Target: putative 4-hydroxy-4-methyl-2-oxoglutarate aldolase, from bacteria.

Target sequence: MSYDPAYLDRIAEHLYSSVLADILDDHGYRQQVLDHEVRPLYNGAKVAGRAATMLAVEVSKLPDNPYEQLMELLDGIVPGEVVVGAVQSRANAAIWGELLSTHTRAKGGRGVVLDGLSRDSWGIAEMKFPVFARGLSPADSKGRLEVIAIRGTIPVAGVSVSNGDLLLADEDGVVVVPRDVEDEVIRLAFEKVSGEDVMRDILRKGANLRAVFKEHGIL

Starting nanobody binder, numbered sequentially along its chain: EVQLVESGGGLVQAGGSLRLSCAASGFTISSYKTTWYRQAPGKEREWVAAIFSDGFINYADSVKGRFTISRDNSKNTVYLQMNSLKPEDTAVYYCNVKRYRAGRLVESYWGQGTQVTVSS

In silico complex, binder last:
């Protein structure tokens, strides 16, 4: 619910995508992990934030008003947001790059998650701005892709993502937490990580896995 | 030298109160997440309460409303105020501190424990 940087920073610092995924599974939300091909552009990229959604499609020529929806979204970024883009095309063209990363960070955006391609990976890595994408292409979106909708609910790499949804992206992947269960999921996640040393200690002693599962119901 | 020392345990009747202290030396406790754990005889260690470096606090369900965790930065100490104690709260209580950097655990220290015994 909160766009507060302190809340989002605490999530990114102490939680991880697999703990959120496990808790979501327990609550019947088993489709909240983006396709595994969505990867960080550099080692150690990690971000938590509120989805600012955009949907792009393939075009065969430059529209009369190019970039209009993209510019509206990015000029309207507020602190705490992560841009979440879905490109409904397999065109070999990047929807994102270093200059858009620079602008988004200046607006208080925390990162970017793309079901699509990016470019300028070397510059993005140097600035340490978290970007996750299906891959890279040097080809520009001009005349190839156009953002046609913003701040809605969109399908992103196999997950329905609504504007404002909480997400956590790390080296294992991207997990999206639905608004209506966020408070409970995050509470349980902090509970789980608060006691994580208990299970680690048990297993370091060489405990029988069958016995651990019988007593605790989890691994 | 880095040390983390628990104190304040003892014998108390059910319904009573105790305040545990987790005192740090050799590092600044406010830069760490501090978690209280407890271990009853014959049982595995369980978490009780945590205070994060930014001041966020979390409790296990079994102690909510009865226990309060707090931090005094001037004394480099984290406290666990335990009220309405029950015999099932009987355990050795441990504190652990952890520090993270870029989302990764980089330091963890344990205290030696303090015994709490609650008589019926």
């Amino acid at each position: 619910m909160s766009y507060d940087p302190a809340y989002l920073d605490r999530i990114a610092e102490h939680l991880y995508s697999s703990v959120l995924a496990d808790i979501l599974d327990d609550h019947g939300y088993r489709q909240q992990v983006l396709d595994h091909e969505v990867r960080p552009l550099y080692n150690g990229a990690k971000v938590a934030g509120r989805a600012a959604t955009m949907l792009a499609v393939e075009v065969s020529k430059l529209p009369d008003n190019p970039y209009e929806q993209l510019m509206e979204l990015l000029d309207g970024i507020v602190p705490g947001e992560v841009v979440v883009g879905a490109v409904q095309s397999r065109a070999n063209a990047a929807i994102w790059g270093e200059l858009l990363s620079t602008h988004t960070r200046a607006k208080g955006g925390r990162g970017v998650v793309l079901d699509g391609l990016s470019r300028d990976s070397w510059g993005i890595a140097e600035m340490k701005f978290p970007v996750f994408a299906r891959g890279l292409s040097p080809a520009d979106s001009k005349g190839r892709l156009e953002v046609i909708a913003i701040r809605g609910t969109i399908p992103v790499a196999g997950v329905s993502v609504s504007n404002g949804d909480l997400l956590l992206a790390d080296e294992d992947g991207v997990v999206v937490v639905p608004r209506d269960v966020e408070d409970e999921v995050i509470r349980l996640a902090f509970e789980k990580v608060s006691g994580e040393d208990v299970m680690r200690d048990i297993l370091r002693k060489g405990a029988n896995l069958r016995a651990v599962f019988k007593e605790h119901g989890i691994l | 030298e880095v040390q983390l020392v628990e104190s304040g345990g003892g014998l108390v009747q059910a319904g009573g109160s105790l305040r545990l202290s987790c005192a740090a030396s050799g590092f600044t406790i406010s830069s760490y997440k501090t978690t209280w754990y407890r271990q009853a005889p014959g049982k595995e260690r369980e978490w009780v309460a945590a205070i994060f470096s930014d001041g966020f606090i979390n409790y296990a369900d079994s102690v909510k409303g009865r226990f309060t965790i707090s931090r005094d930065n001037s004394k480099n100490t984290v406290y666990l105020q335990m009220n309405s104690l029950k015999p099932e709260d009987t355990a050795v209580y441990y504190c652990n501190v952890k520090r993270y950097r870029a989302g990764r655990l980089v330091e963890s220290y344990w205290g030696q424990g303090t015994q709490v015994t609650v008589s019926s």

The structures and binding effects described here all come from computation rather than measurement.

Could you advise me whether F56N is predicted to weaken or strengthen this binder's grip on the target?

Prediction: Weakens it. In the starting design, F56 in the binder's CDR2 loop rests against target R10 and F190. With asparagine there, the binder cannot be placed reliably on the target. A small amide probably cannot replace the broad surface of the ring, and F56 stays.

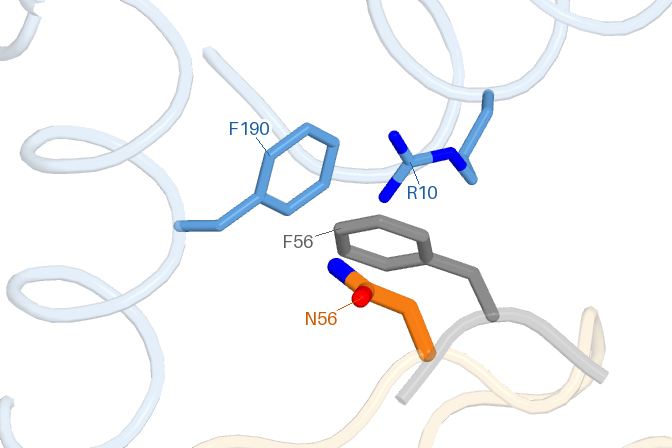
F56N beside target R10 and F190, with the old side chain in gray, the new one in orange and target residues in blue. Each close-up shows one of several predicted models, with close polar atoms joined by dashes; the text goes by what most predictions agree on, which may be fewer bonds.

Any predicted binding benefit from F56Y/A102S?

Prediction: Yes, a benefit. Binder Y56 keeps the ring's contacts with target R10 and F190, while position 102 in CDR3 makes no consistent contact as alanine or serine. The contacts do not explain the gain, and neither mutation can take sole credit. Both go forward in the best design so far.

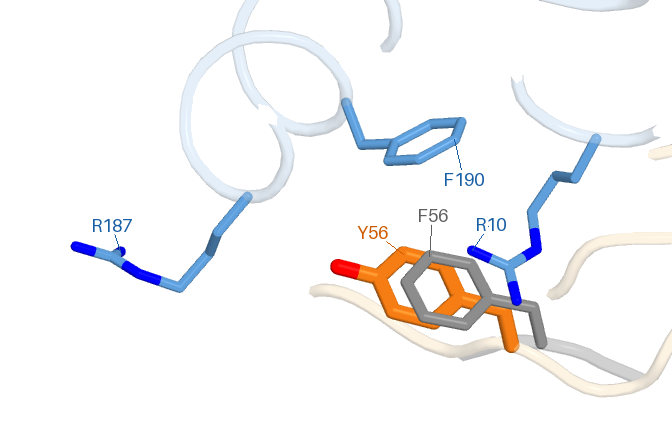
F56Y with target R10, R187 and F190.

How would you classify the effect of Y56L on modelled affinity: enhancing, neutral or detrimental?

Prediction: Strongly detrimental. Binder Y56 lies against target R10 and F190, whereas the leucine mutant finds no dependable binding position. Hydrophobicity alone seems insufficient: a flat ring can lie along an arginine and meet another aromatic ring in ways that branched leucine cannot. Y56 is kept.

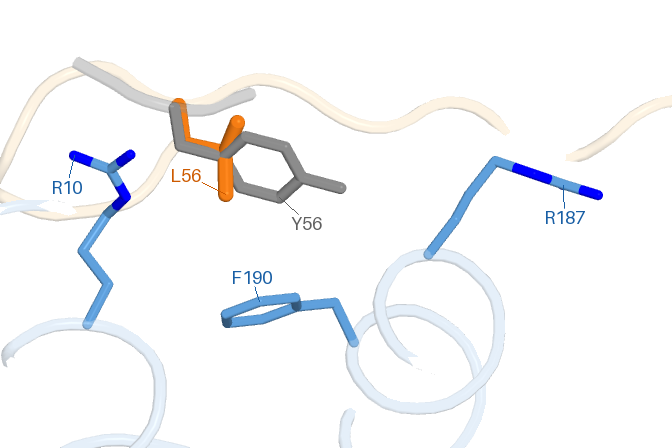
Y56L beside target R10, R187 and F190.

Is N58I expected to weaken or strengthen the binder's grip?

Prediction: Strengthens it. In the binder's CDR2, N58 hydrogen-bonds to the backbone of target F190. Isoleucine instead packs against target F190 and E191, while binder Y37 loses its packing with target D197. Covering the ring and the glutamate's carbon chain appears to be worth more than the hydrogen bond. N58I joins the best design so far.

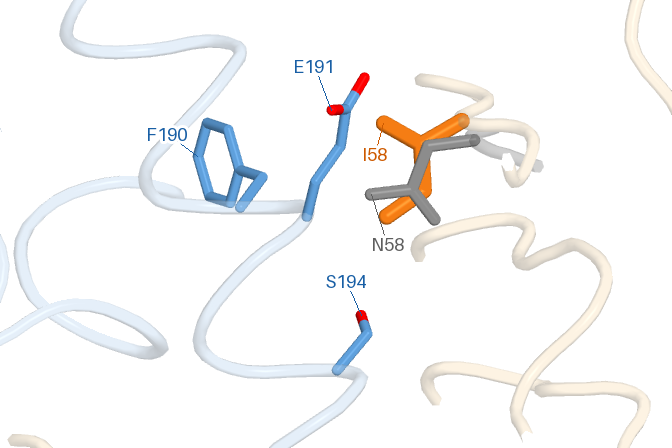
N58I with target F190, E191 and S194.

Is there any computed binding benefit from F52W?

Prediction: None. It's a major liability. F52 in the binder's CDR2 touches target R10, H14 and F190. Tryptophan keeps these partners and adds a hydrogen bond to H14, but binder Y37 loses its hydrogen bond to target D197, and binder K64 its salt bridge to target E191. The larger ring may shift the binder enough to spoil these framework contacts. F52 stays.

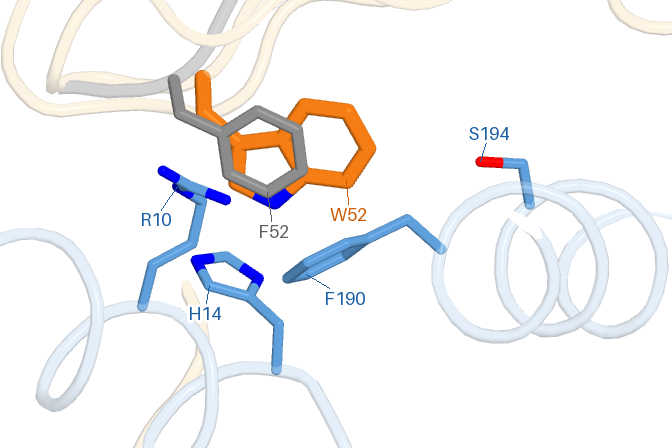
F52W among target R10, H14, F190 and S194.

Is Y100D enhancing, neutral or detrimental for predicted affinity?

Prediction: Strongly detrimental. Y100 in the binder's CDR3 covers target E13 and H14, whereas aspartate touches only H14, forming a hydrogen bond. Elsewhere, binder R101 gains a salt bridge to target E13, and binder W110 meets target D201. However, binder K33, F52 and K64 lose contacts with target H14, R10 and E191, respectively, and binder K98 comes near the similarly charged target R200. Swapping a ring for a short acid near E13 seems to disturb the wider interface, so Y100 remains.

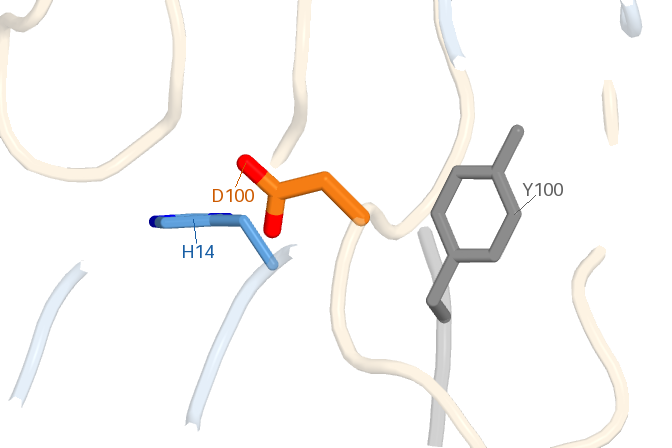
Y100D beside target H14, with the old binder laid onto the new pose.

Could you tell me whether F52M/Y56D weakens or strengthens the modelled grip?

Prediction: Greatly weakens it. Both binder rings contact target R10 and F190, and F52 also reaches target H14. Without them, no reliable bound arrangement emerges. Aspartate could in principle pair with R10, but that apparently cannot make up for the missing rings. Each mutation's share of the loss is unknown, and neither is kept.

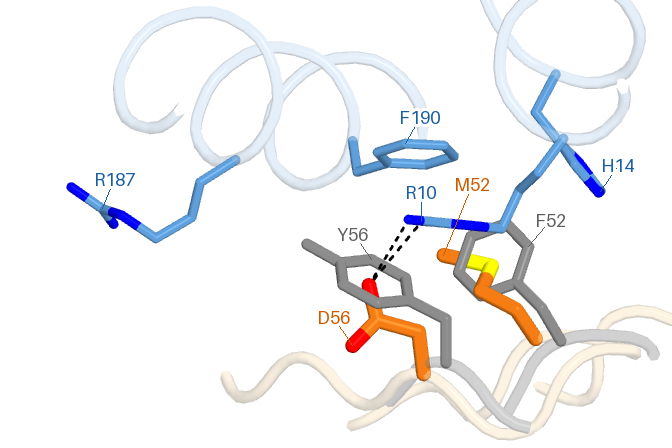
F52M/Y56D with target R10, H14, R187 and F190.

Any expected binding benefit from Y100F?

Prediction: No benefit, no harm. Phenylalanine sits against target E13 and H14 just as the binder's tyrosine does. Taken with Y100D, this suggests that the ring matters here and the hydroxyl adds little in this design. The best design so far retains Y100.

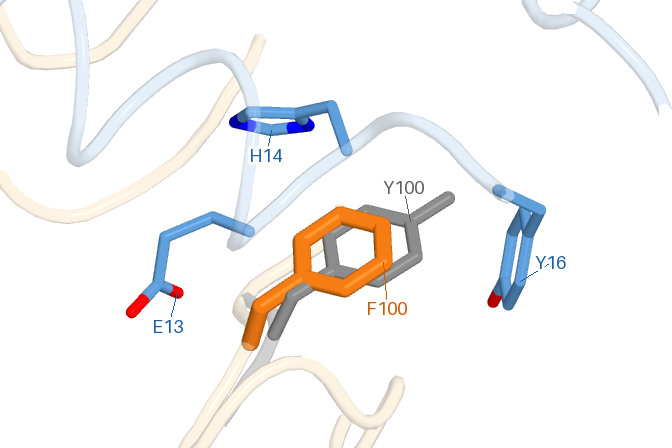
Y100F beside target E13, H14 and Y16.

Classify the effect of Y56L/G103A on computed affinity: enhancing, neutral or detrimental?

Prediction: Strongly detrimental. Binder Y56 packs against target R10 and F190, and G103 in CDR3 only grazes target A12, E13 and K46. The double mutant cannot be positioned with confidence. Since Y56L alone already causes a large predicted loss, this says little about G103A. Both mutations are dropped.

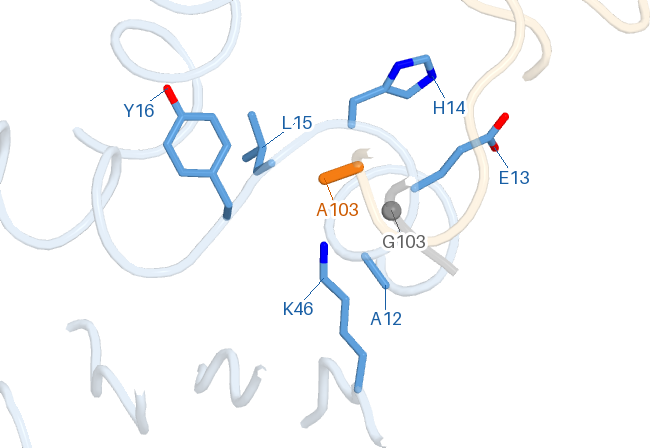
G103A with target A12, E13, H14, L15, Y16 and K46.

Does K98M/S102G weaken or strengthen the predicted grip?

Prediction: Strengthens it. In the binder's CDR3, K98 forms a salt bridge with target D197, which methionine trades for packing against target D197 and D201. Binder S102 only brushes target K46, whereas G102 hydrogen-bonds to it through the glycine backbone.

Binder Y100 also gains a hydrogen bond to target D197, and binder G103 bonds backbone to backbone with target A12 and E13. In exchange, binder Y37 loses its hydrogen bond to D197, and binder E44 leaves target I202. Glycine's flexibility may let the loop settle closer, but the credit belongs to the pair, and both enter the best design so far.

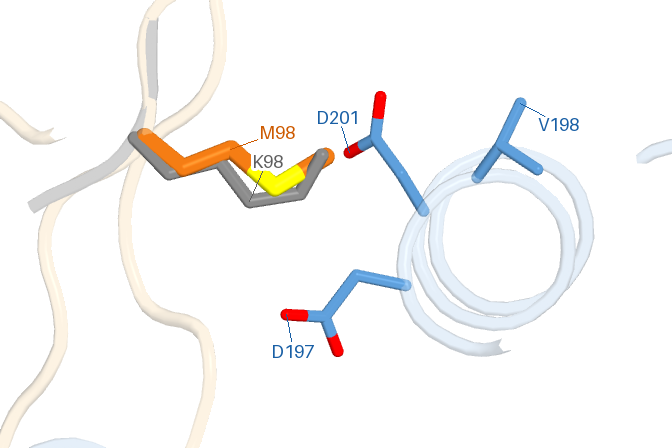
K98M with target D197, V198 and D201, the old binder laid onto the new pose.

Any modelled binding benefit from M98R?

Prediction: None. It's a liability. Binder M98 touches target D197 and D201. Arginine restores a salt bridge to D197 but no longer reaches D201. Hydrogen bonds also vanish between binder Y37 and the backbone of target S194, and between binder W110 and D201. Fit seems to matter more here than opposite charge, even beside two acids. M98 stays.

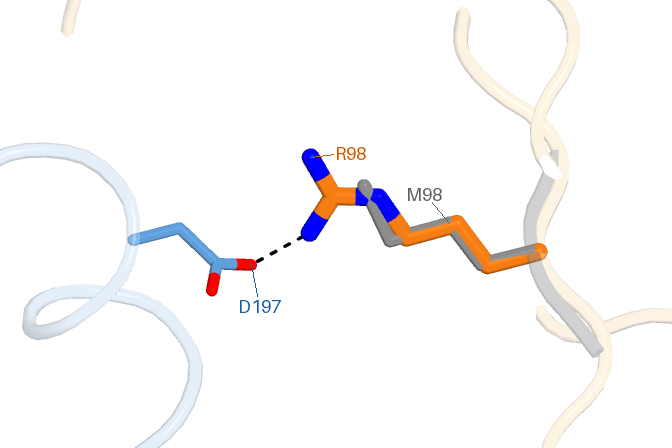
M98R beside target D197, with the old binder laid onto the new pose.

Would you class L105I as enhancing, neutral or detrimental for predicted affinity?

Prediction: Enhancing. L105 in the binder's CDR3 contacts only target D201, while isoleucine spans D197, R200, D201 and R204 along that target helix. Branching closer to the backbone probably fits the carbon portions of these charged side chains better. Although binder G103 loses its backbone hydrogen bond with target A12, this mutant becomes the best design so far.

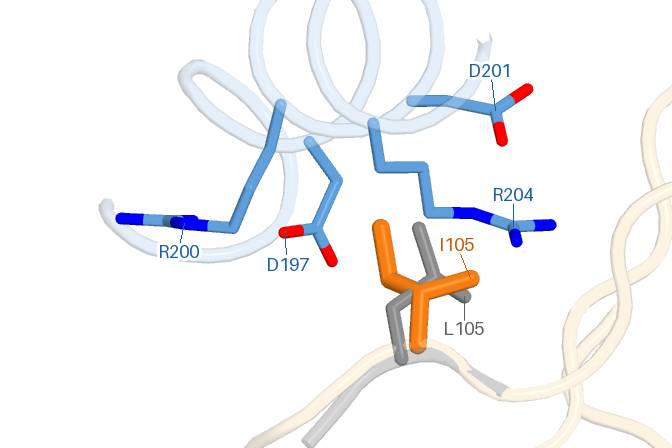
L105I with target D197, R200, D201 and R204.

Could you advise me whether V106A weakens or strengthens the computed grip?

Prediction: Greatly weakens it. V106 in the binder's CDR3 just skims target R204, and alanine has no lasting contact. The backbone of binder S108 gains a hydrogen bond to target K205, but binder G102 loses its bond to target K46, and binder I105 parts from target R200. Valine's own contact hardly explains so large an effect, so it may help hold the loop in shape. V106 is kept.

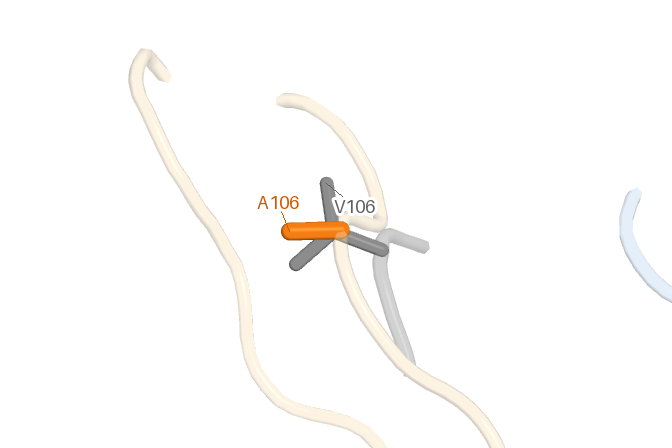
V106A, with no target residue close enough to be drawn.

Is any binding benefit expected from S108W?

Prediction: None. It's a serious liability. S108 in the binder's CDR3 hydrogen-bonds to target D201, whereas tryptophan finds no stable partner. Binder W47, M98 and I105 lose their packing with target G195, D201 and R200, respectively, and binder D61 approaches another acid, target E191. The bulky ring probably unseats its neighbours, and S108 remains.

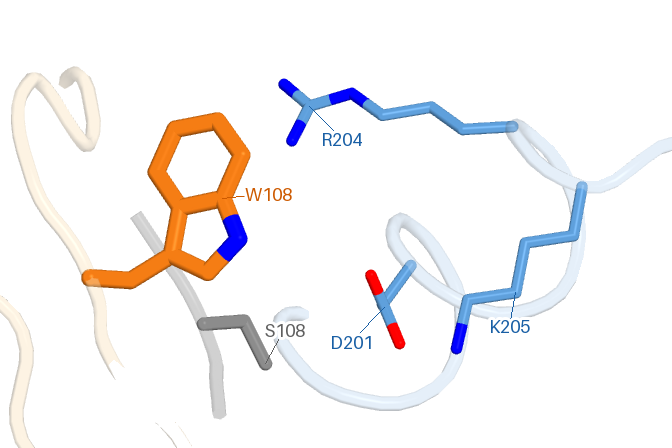
S108W beside target D201, R204 and K205.

What is the effect of Y56S on modelled affinity: enhancing, neutral or detrimental?

Prediction: Detrimental. Binder Y56 bridges target R10 and F190. Serine still touches R10 and hydrogen-bonds to it, but misses F190. Binder I58 also loses contact with target E191, while binder D61 draws near that like charge. The new bond apparently cannot replace the ring, so Y56 stays.

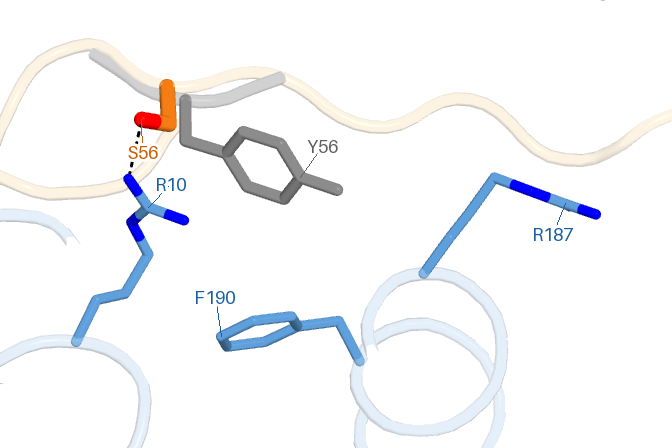
Y56S with target R10, R187 and F190.

Which design comes out best overall?

The binder carrying F56Y/N58I/K98M/A102G/L105I is predicted to be far better than the starting design, and its interface is modelled with confidence.

Final sequence: EVQLVESGGGLVQAGGSLRLSCAASGFTISSYKTTWYRQAPGKEREWVAAIFSDGYIIYADSVKGRFTISRDNSKNTVYLQMNSLKPEDTAVYYCNVMRYRGGRIVESYWGQGTQVTVSS

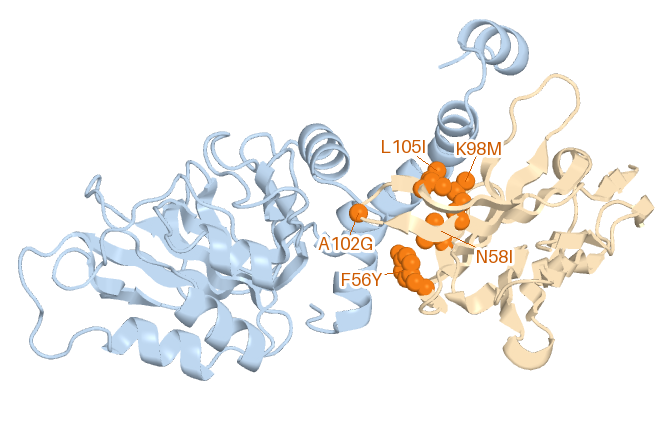
The whole final complex, with the target in pale blue, the binder in pale orange and side chains that differ from the start as orange spheres.

What does this target want from a binder?

Around target R10, H14 and F190, the predictions favor aromatic rings in CDR2: phenylalanine at binder position 52 and tyrosine or phenylalanine at 56. Nonpolar I58 extends this patch to target E191. Binder D54 pairs with target R10, and framework residues Y37 and W47 meet the target helix between E191 and V198, though these binder positions are untested.

In CDR3, the predictions favor a ring at 100 against target E13 and H14, and uncharged packing from M98 and I105 around target D197 and D201. Glycine at 102, favored together with M98, and glycine at 103 supply backbone hydrogen bonds. Valine is preferred at 106, perhaps for loop shape, and small, polar serine at 108.

The predictions argue against removing the rings at binder positions 56 and 100, placing tryptophan at 52 or 108, putting arginine at 98, or trimming 106 to alanine. An added hydrogen bond or salt bridge does not pay in these models when the surrounding fit suffers.